# Side-chain changes in a minibinder against an SH3 domain-containing protein

The target is an SH3 domain-containing protein from Enterobacterales.

Target sequence: FIIMWLLTEVVLGAISDYAKEQILSQIHKTESYSVSLYEDAPISKQKLIKENTEIKWEDLNGFRFITGDNVRLHVSPSLNSEVIECIGKNTIVAILDKKDRQWLYVQVKSGDEFITGWITRTYTKPLKA

Starting binder sequence: QIENTIEQILLFYELYEYAYMKIIFKAKKGGKKAVSKKDIKAFIAFKKKLKKLFKKLEKLLNQ

In silico complex, binder last:
């Protein structure tokens, strides 16, 4: 919920205090109602992206979805290197760098932190696909 | 309409946050020159979309 607080501080600065209170109240109500439903409905992100015809592919091509259930995040671009964390299906990652056609250096949100590491491109797909 | 708009806000906030953090990561590693115009463009696009979505939600809540 800290994320929504940061969002309102950064994005809503020009909107009136009354409108901020109404918007925050509705987001809190929806989030608490939908938490368990949202966790079990991973397909909706692709649908929401398709609904946004105004967003250009060039703005999305630096990001990918994870397609495997437990994709390993490695310390170096090698299957033999240590695993930092496993990443779940439909998680969004941001591409920071590449090596070969097989390895992506990515940034992924884990809890409230952003961590970095190497994943194989095989278990990812573009946001717009 | 309200629920769909909130779902859109959550998605584009996630993208906005990633775009912001990518810029910070690159600037720390290689200075301002390491941040591409494409990175900045994506950040601005997501921020603009979020502003539109919040204004849409405000309108829906006031009707």
């Amino acid at each position: 919920f800290i994320i929504m607080w940061l969002l309102t501080e950064v994005v809503l600065g020009a909107i009136s205090d009354y409108a901020k209170e109404q918007i925050l109240s509705q987001i809190h109500k929806t989030e608490s109602y939908s938490v368990s439903l949202y966790e079990d409905a991973p397909i909706s992100k692709q649908k929401l992206i398709k609904e946004n015809t105004e967003i250009k592919w060039e703005d999305l091509n630096g990001f990918r979805f994870i397609t495997g259930d437990n994709v390993r995040l490695h310390v170096s671009p090698s299957l033999n290197s240590e695993v930092i964390e496993c990443i779940g299906k439909n998680t969004i990652v941001a591409i920071l760098d590449k090596k070969d056609r097989q390895w992506l250096y990515v940034q992924v949100k884990s809890g409230d932190e952003f961590i970095t590491g190497w994943i194989t491109r095989t278990y990812t797909k573009p946001l717009k696909a | 309409q309200i629920e769909n708009t909130i779902e859109q806000i959550l998605l584009f906030y996630e993208l906005y946050e990633y775009a912001y953090m990518k810029i910070i990561f690159k600037a720390k590693k290689g200075g301002k020159k390491a941040v591409s115009k494409k990175d900045i463009k994506a950040f601005i696009a997501f921020k603009k979309k979020l502003k539109k979505l919040f204004k849409k939600l405000e309108k829906l809540l006031n009707q």

All structures and binding changes described here are computational predictions, not experimental observations.

## 1. Y13T+L15I+Y16F

Q: Binder L15 rests on target F63 and I92, while binder Y13 and Y16 only graze target L6 and V10, respectively. What does Y13T+L15I+Y16F do?

A: Predicted affinity is about the same, so the starting design remains the current lead. T13 reaches target I3 and L7, I15 adds target L127, and F16 meets target L6 and V11. Losses elsewhere may offset this extra hydrophobic contact.

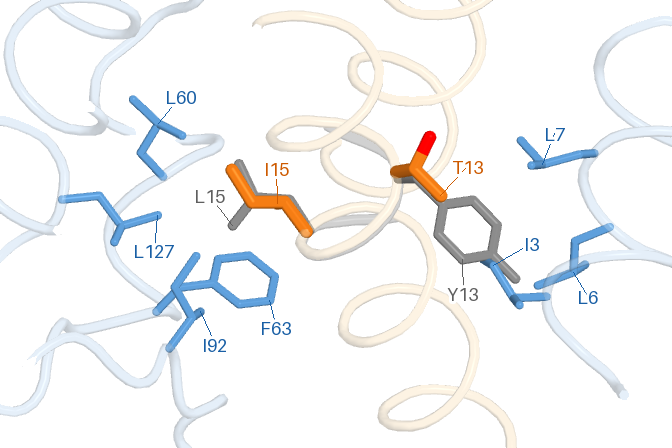
Y13T and L15I, with old side chains in gray, new ones in orange, and target residues including I3, L7, F63 and I92 in blue. Only one of the repeated predictions is pictured each time, with dashes for its possible hydrogen bonds; the text counts only contacts that most of the models share.

## 2. E17L+K41Y+A42N

Q: Binder E17 and K41 form salt bridges with target K109 and E58, respectively, and binder A42 lies against target D59. How does E17L+K41Y+A42N fare?

A: It comes out behind in the prediction and is dropped. L17 only brushes target F114, Y41 has no lasting partner, and N42 stays on target D59. Losing the salt bridges is a plausible cause, though no single change is isolated.

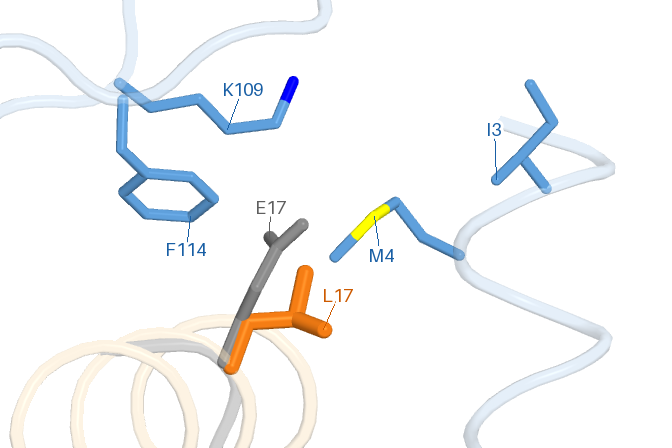
E17L beside target I3, M4, K109 and F114.

## 3. E14S

Q: In the binder's first helix, E14 pairs with target K45 and leans on target I92. What follows from E14S?

A: The change is predicted to weaken binding and is not kept. Serine hardly reaches I92, the salt bridge disappears, and the binder shifts on the target. The position probably needs glutamate's length and negative charge to engage K45.

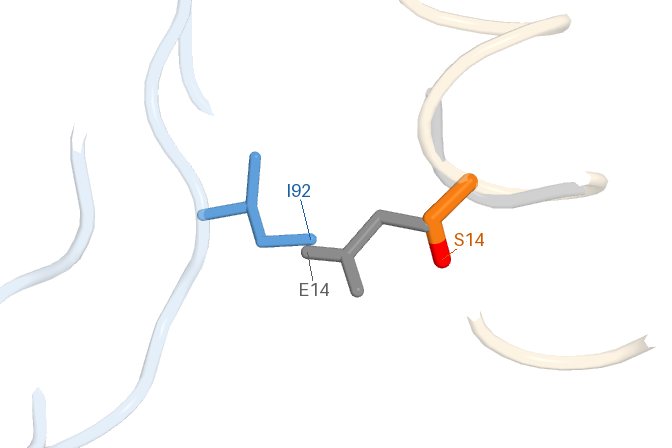
E14S near target I92, with the old binder laid onto the new pose.

## 4. L50Y

Q: L50, in the binder's second helix, sits against target V11. What is the effect of L50Y?

A: Predicted affinity is lower, so leucine stays. The tyrosine finds no stable contact with the target. Its larger, more polar side chain may fit poorly where leucine meets a small hydrophobic partner.

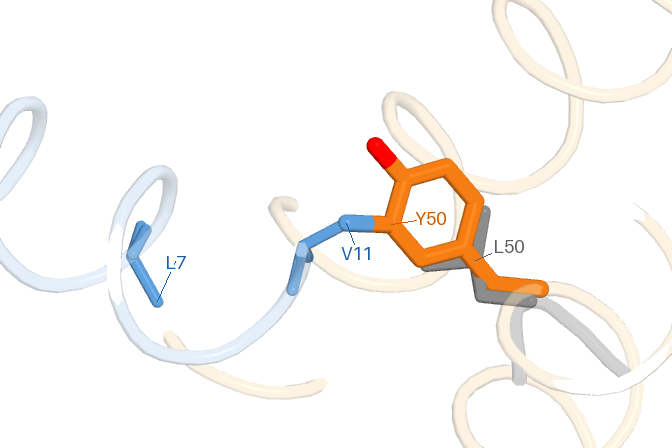
L50Y with target L7 and V11.

## 5. K51M

Q: Neighbouring binder K51 has no consistent contact with the target. Does K51M make a difference?

A: The prediction is essentially level, and the current lead stands. Methionine settles against target V11, while binder Q8 loses a hydrogen bond to target E51. The added contact may be too peripheral to matter.

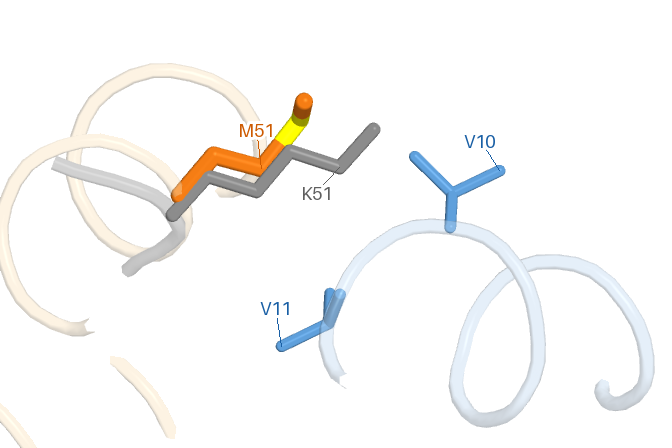
K51M next to target V10 and V11.

## 6. K22E

Q: Binder K22 hydrogen-bonds to the backbone of target I95, touches target L96, and bonds through its own backbone to target Q107. What happens with K22E?

A: The predicted effect is negative, and lysine is retained. Glutamate keeps only the L96 contact. A likely reason is that lysine can donate a hydrogen bond to a backbone carbonyl, which a charged glutamate cannot.

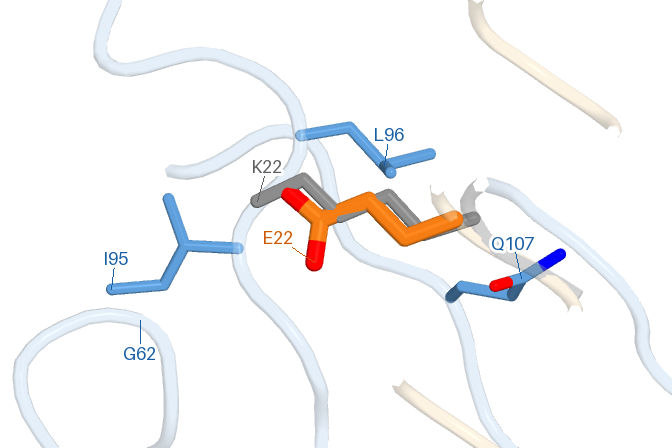
K22E among target G62, I95, L96 and Q107.

## 7. L10F

Q: L10, in the binder's first helix, lacks a regular partner on the target. How does L10F compare?

A: Predicted affinity hardly moves, and the change is left out. The ring merely skims target L37, apparently burying too little surface to help.

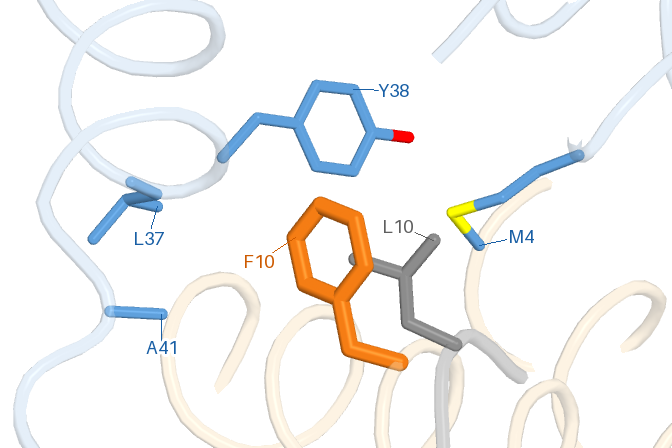
L10F with target M4, L37, Y38 and A41.

## 8. K38Q+F54A

Q: In the binder's second helix, K38 grazes target E58 and N61, while F54 nestles among target V11, L12, I15 and I23. What comes of K38Q+F54A?

A: The pair is predicted to strengthen binding, and this variant becomes the current lead. Q38 hydrogen-bonds to target D59 and the backbone of target E58. A54 keeps only target I15, but binder I9, Y13 and E17 gain contacts with target I23, I27 and I3, respectively. The new hydrogen bonds, a closer fit of the first helix, or both could be responsible.

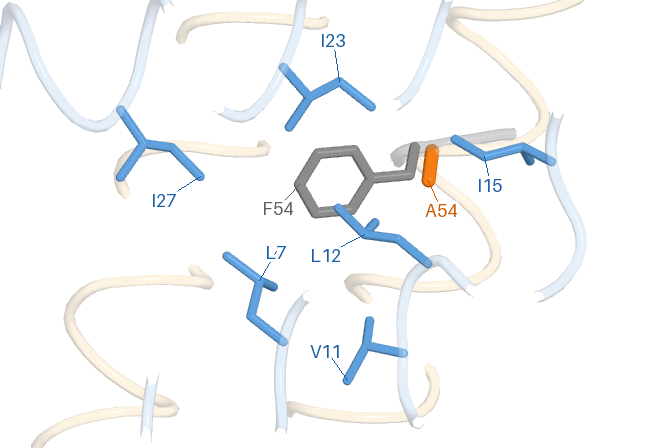
F54A amid target V11, L12, I15 and I23.

## 9. F46Y

Q: Binder F46 lies against target L60 and F63. What does adding a hydroxyl through F46Y do?

A: Predicted affinity is far lower, so phenylalanine stays. Tyrosine keeps F63 and hydrogen-bonds to the backbone of target D59, but loses L60. Fitting a polar group into this hydrophobic spot probably costs more than the bond returns.

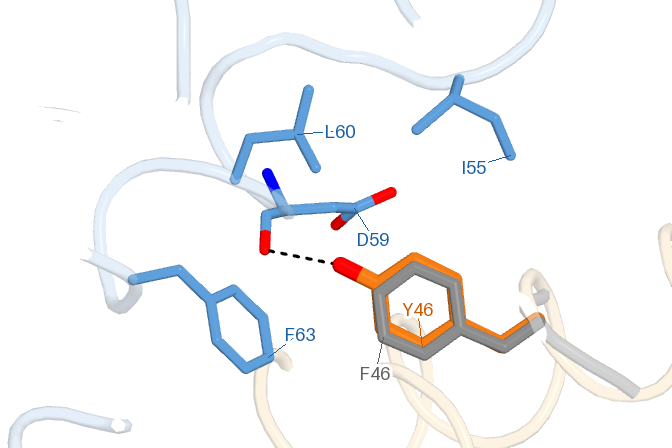
F46Y with target I55, D59, L60 and F63.

## 10. L11K

Q: Binder L11 rests against K45 and L48 on a target helix. How does L11K turn out?

A: It is predicted to diminish binding sharply and is discarded. Lysine keeps only L48, and binder L15 loses target I92. Replacing a hydrophobic side chain with a positive charge near target K45 likely brings both poorer packing and repulsion.

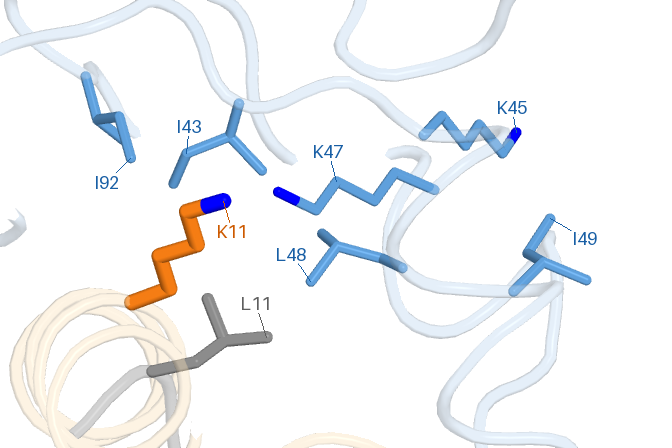
L11K near target K45, L48, I49 and I92.

## 11. F12K+Y20F+A42L

Q: Binder F12 contacts target N52 and I55, binder Y20 contacts target I2, I3 and L6, and binder A42 meets target D59. What about F12K+Y20F+A42L?

A: The variant comes out far behind in the prediction, leaving the current lead in place. K12 retains only I55, F20 touches target I3 and L7, and L42 adds target F63. Binder K22 and Q38 also lose backbone-mediated bonding to the target. A charge in place of the F12 ring is a reasonable suspect, but the other changes may contribute.

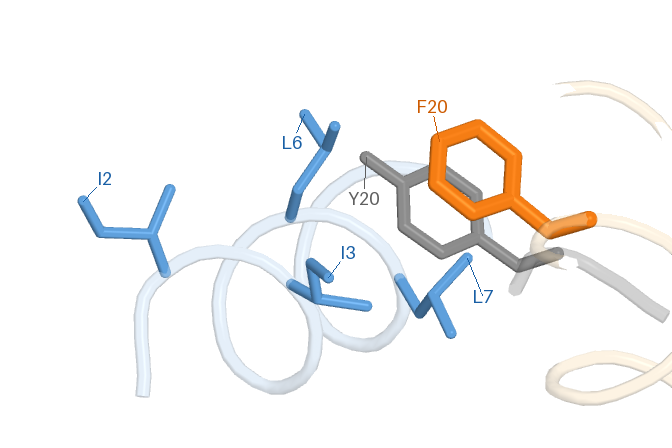
Y20F beside target I2, I3, L6 and L7.

## 12. N4Y+E7D+K52R

Q: Binder N4 lightly touches target L48 and E51, binder E7 brushes the same leucine, and binder K52 pairs with target E54. Where does N4Y+E7D+K52R land?

A: Predicted affinity is higher, and all three changes enter the current lead. Y4 lies on L48 and hydrogen-bonds to E51, D7 hydrogen-bonds to target Q26, and R52 preserves the salt bridge. Firmer contacts at the start of the first helix may explain the gain, although the credit cannot be divided.

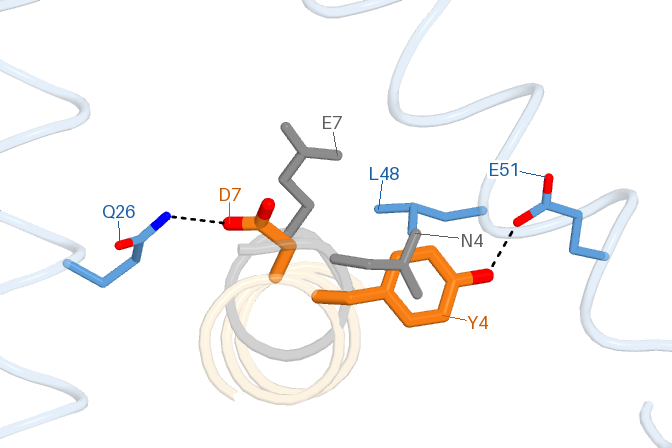
N4Y and E7D with target Q26, L48 and E51.

## 13. Y13A

Q: Binder Y13 now presses against target M4 and T8, hydrogen-bonding to T8 and the M4 backbone. What does Y13A bring?

A: It is predicted to boost binding and is carried forward. Alanine simply touches T8, while binder D7 and Y18 gain contacts with target L48 and K109, respectively. In this design the ring may crowd the target helix despite its hydrogen bonds. The earlier Y13T variant shows no gain, but it has other changes and a different background.

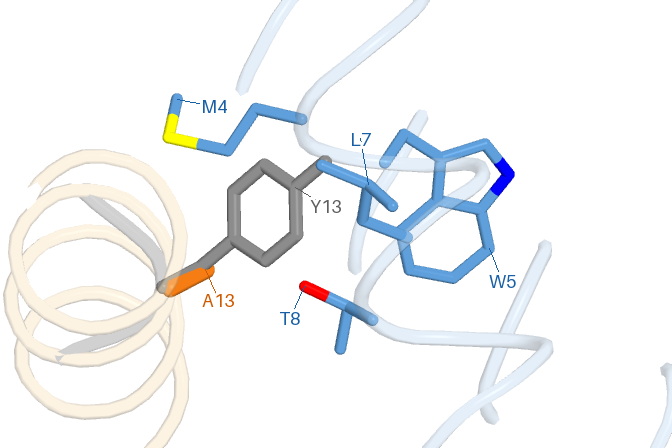
Y13A facing target M4, W5, L7 and T8.

## 14. Q38K+A54F+E58N

Q: Binder Q38 hydrogen-bonds to target E58 and D59, binder A54 touches target L12, and the binder's own E58 hydrogen-bonds to target S16. What results from Q38K+A54F+E58N?

A: The predicted effect is negative, and the variant is set aside. F54 spreads across target V11, L12, I23 and I27, but K38 has no lasting contact and N58 only grazes I23. The lost hydrogen bonds plausibly outweigh any benefit from the ring.

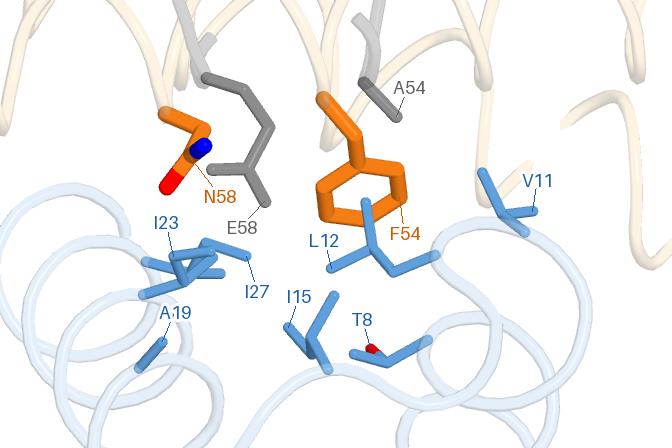
A54F and E58N with target V11, L12, A19, I23 and I27.

## 15. F12W+I24L

Q: Binder F12 sits on target I55, whereas binder I24 does not reliably reach the target. How does F12W+I24L do?

A: It draws roughly level in the prediction, so neither change is adopted. Tryptophan touches target N52, I55 and L60, and L24 remains without a partner. Position 12 seems to accept a larger aromatic ring without clear benefit.

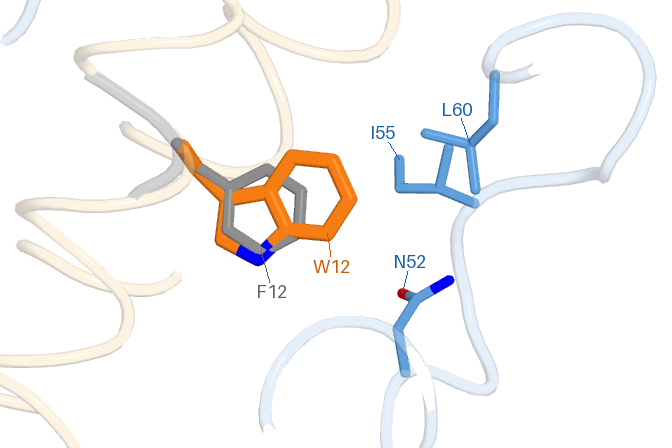
F12W against target N52, I55 and L60.

## 16. E17F

Q: Binder E17 forms a salt bridge with target K109 and also lies along target M4, L7 and F114. What is predicted for E17F?

A: The change is predicted to weaken binding greatly, so glutamate remains. The ring contacts target I2, W5, L6 and F114 but gives up K109. Together with the E17L variant, this suggests that hydrophobic contact cannot replace the charge pair.

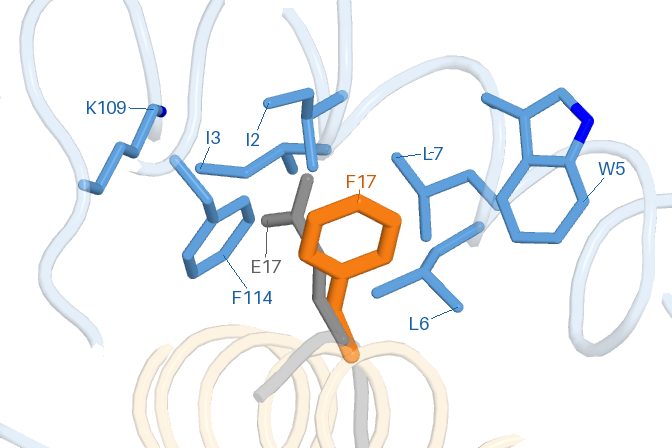
E17F among target I2, W5, L6, K109 and F114.

## 17. E3P+Y4L

Q: Binder E3 skims target Q26, while binder Y4 rests on target L48 and hydrogen-bonds to target E51. What does E3P+Y4L do?

A: Predicted affinity is much lower, and the current lead holds. The binder cannot be placed reliably on the target, so contacts offer no explanation. Proline might disturb the start of the helix, and leucine lacks tyrosine's hydroxyl, but both reasons are conjecture.

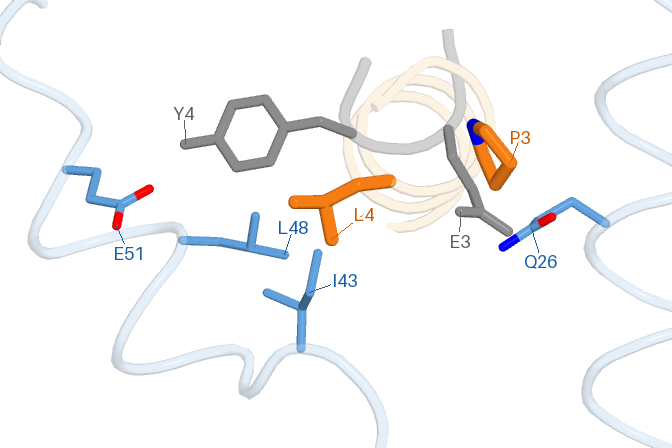
E3P and Y4L near target Q26, L48 and E51, with the variant laid onto the earlier design's pose.

## 18. Y16L+A54F

Q: Binder Y16 touches target L7 and V11, and binder A54 touches target L12. How does Y16L+A54F compare?

A: Predicted binding is about unchanged, and the variant is not taken up. L16 loses regular contact, while F54 meets target I15 and I23. Either the changes cancel or both positions are tolerant. Tolerance at 54 would point to Q38 as the main contributor in variant 8, though nothing isolates it.

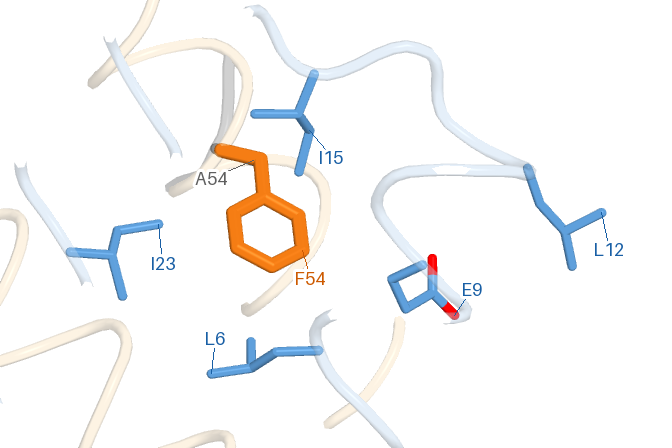
A54F beside target L12, I15 and I23.

## The resulting design

The best design is variant 13, which carries N4Y+E7D+Y13A+K38Q+K52R+F54A. Its predicted affinity is far higher than that of the starting design, and its interface is modelled with confidence.

Its sequence: QIEYTIDQILLFAELYEYAYMKIIFKAKKGGKKAVSKQDIKAFIAFKKKLKRLAKKLEKLLNQ

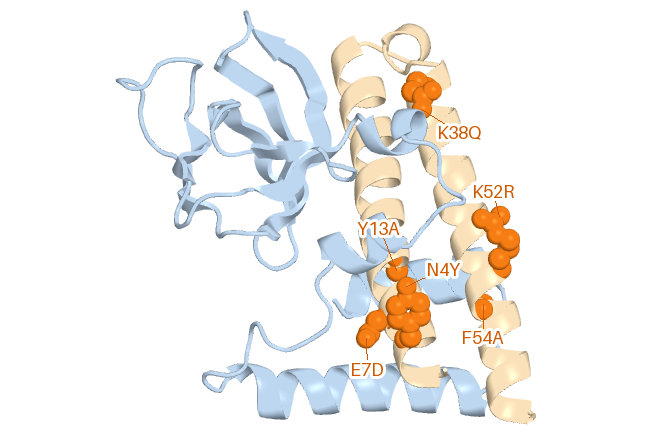
The whole complex, with the target in pale blue, the binder in pale orange, and side chains that differ from the start as orange spheres.

## What this target wants from a binder

The predictions favor hydrophobic anchors combined with well-placed charges. Single changes support binder L11 against target K45 and L48, binder F46 against target L60 and F63, and leucine over tyrosine at binder position 50. They also support glutamates at binder positions 14 and 17, facing target K45 and K109, and binder K22 reaching the backbone of target I95. Binder Y18, M21 and F25 cover the target's strands in the model, although no variant tests them.

Alanine is favored over tyrosine at binder position 13, opposite target T8. Combined changes suggest, less firmly, an aromatic residue at binder position 12 on target I55, binder Y4 on target L48 and E51, binder Q38 at target E58 and D59, and binder E58 at target S16. Binder position 54 appears to accept a small or a large hydrophobic side chain.

The predictions disfavor putting charges or hydroxyls on the hydrophobic anchors, trading the salt bridges for hydrophobic bulk, and reversing the charge of binder K22. Extra contact alone often brings no predicted gain, so matching each side chain's size and chemistry to its partner is the better guide.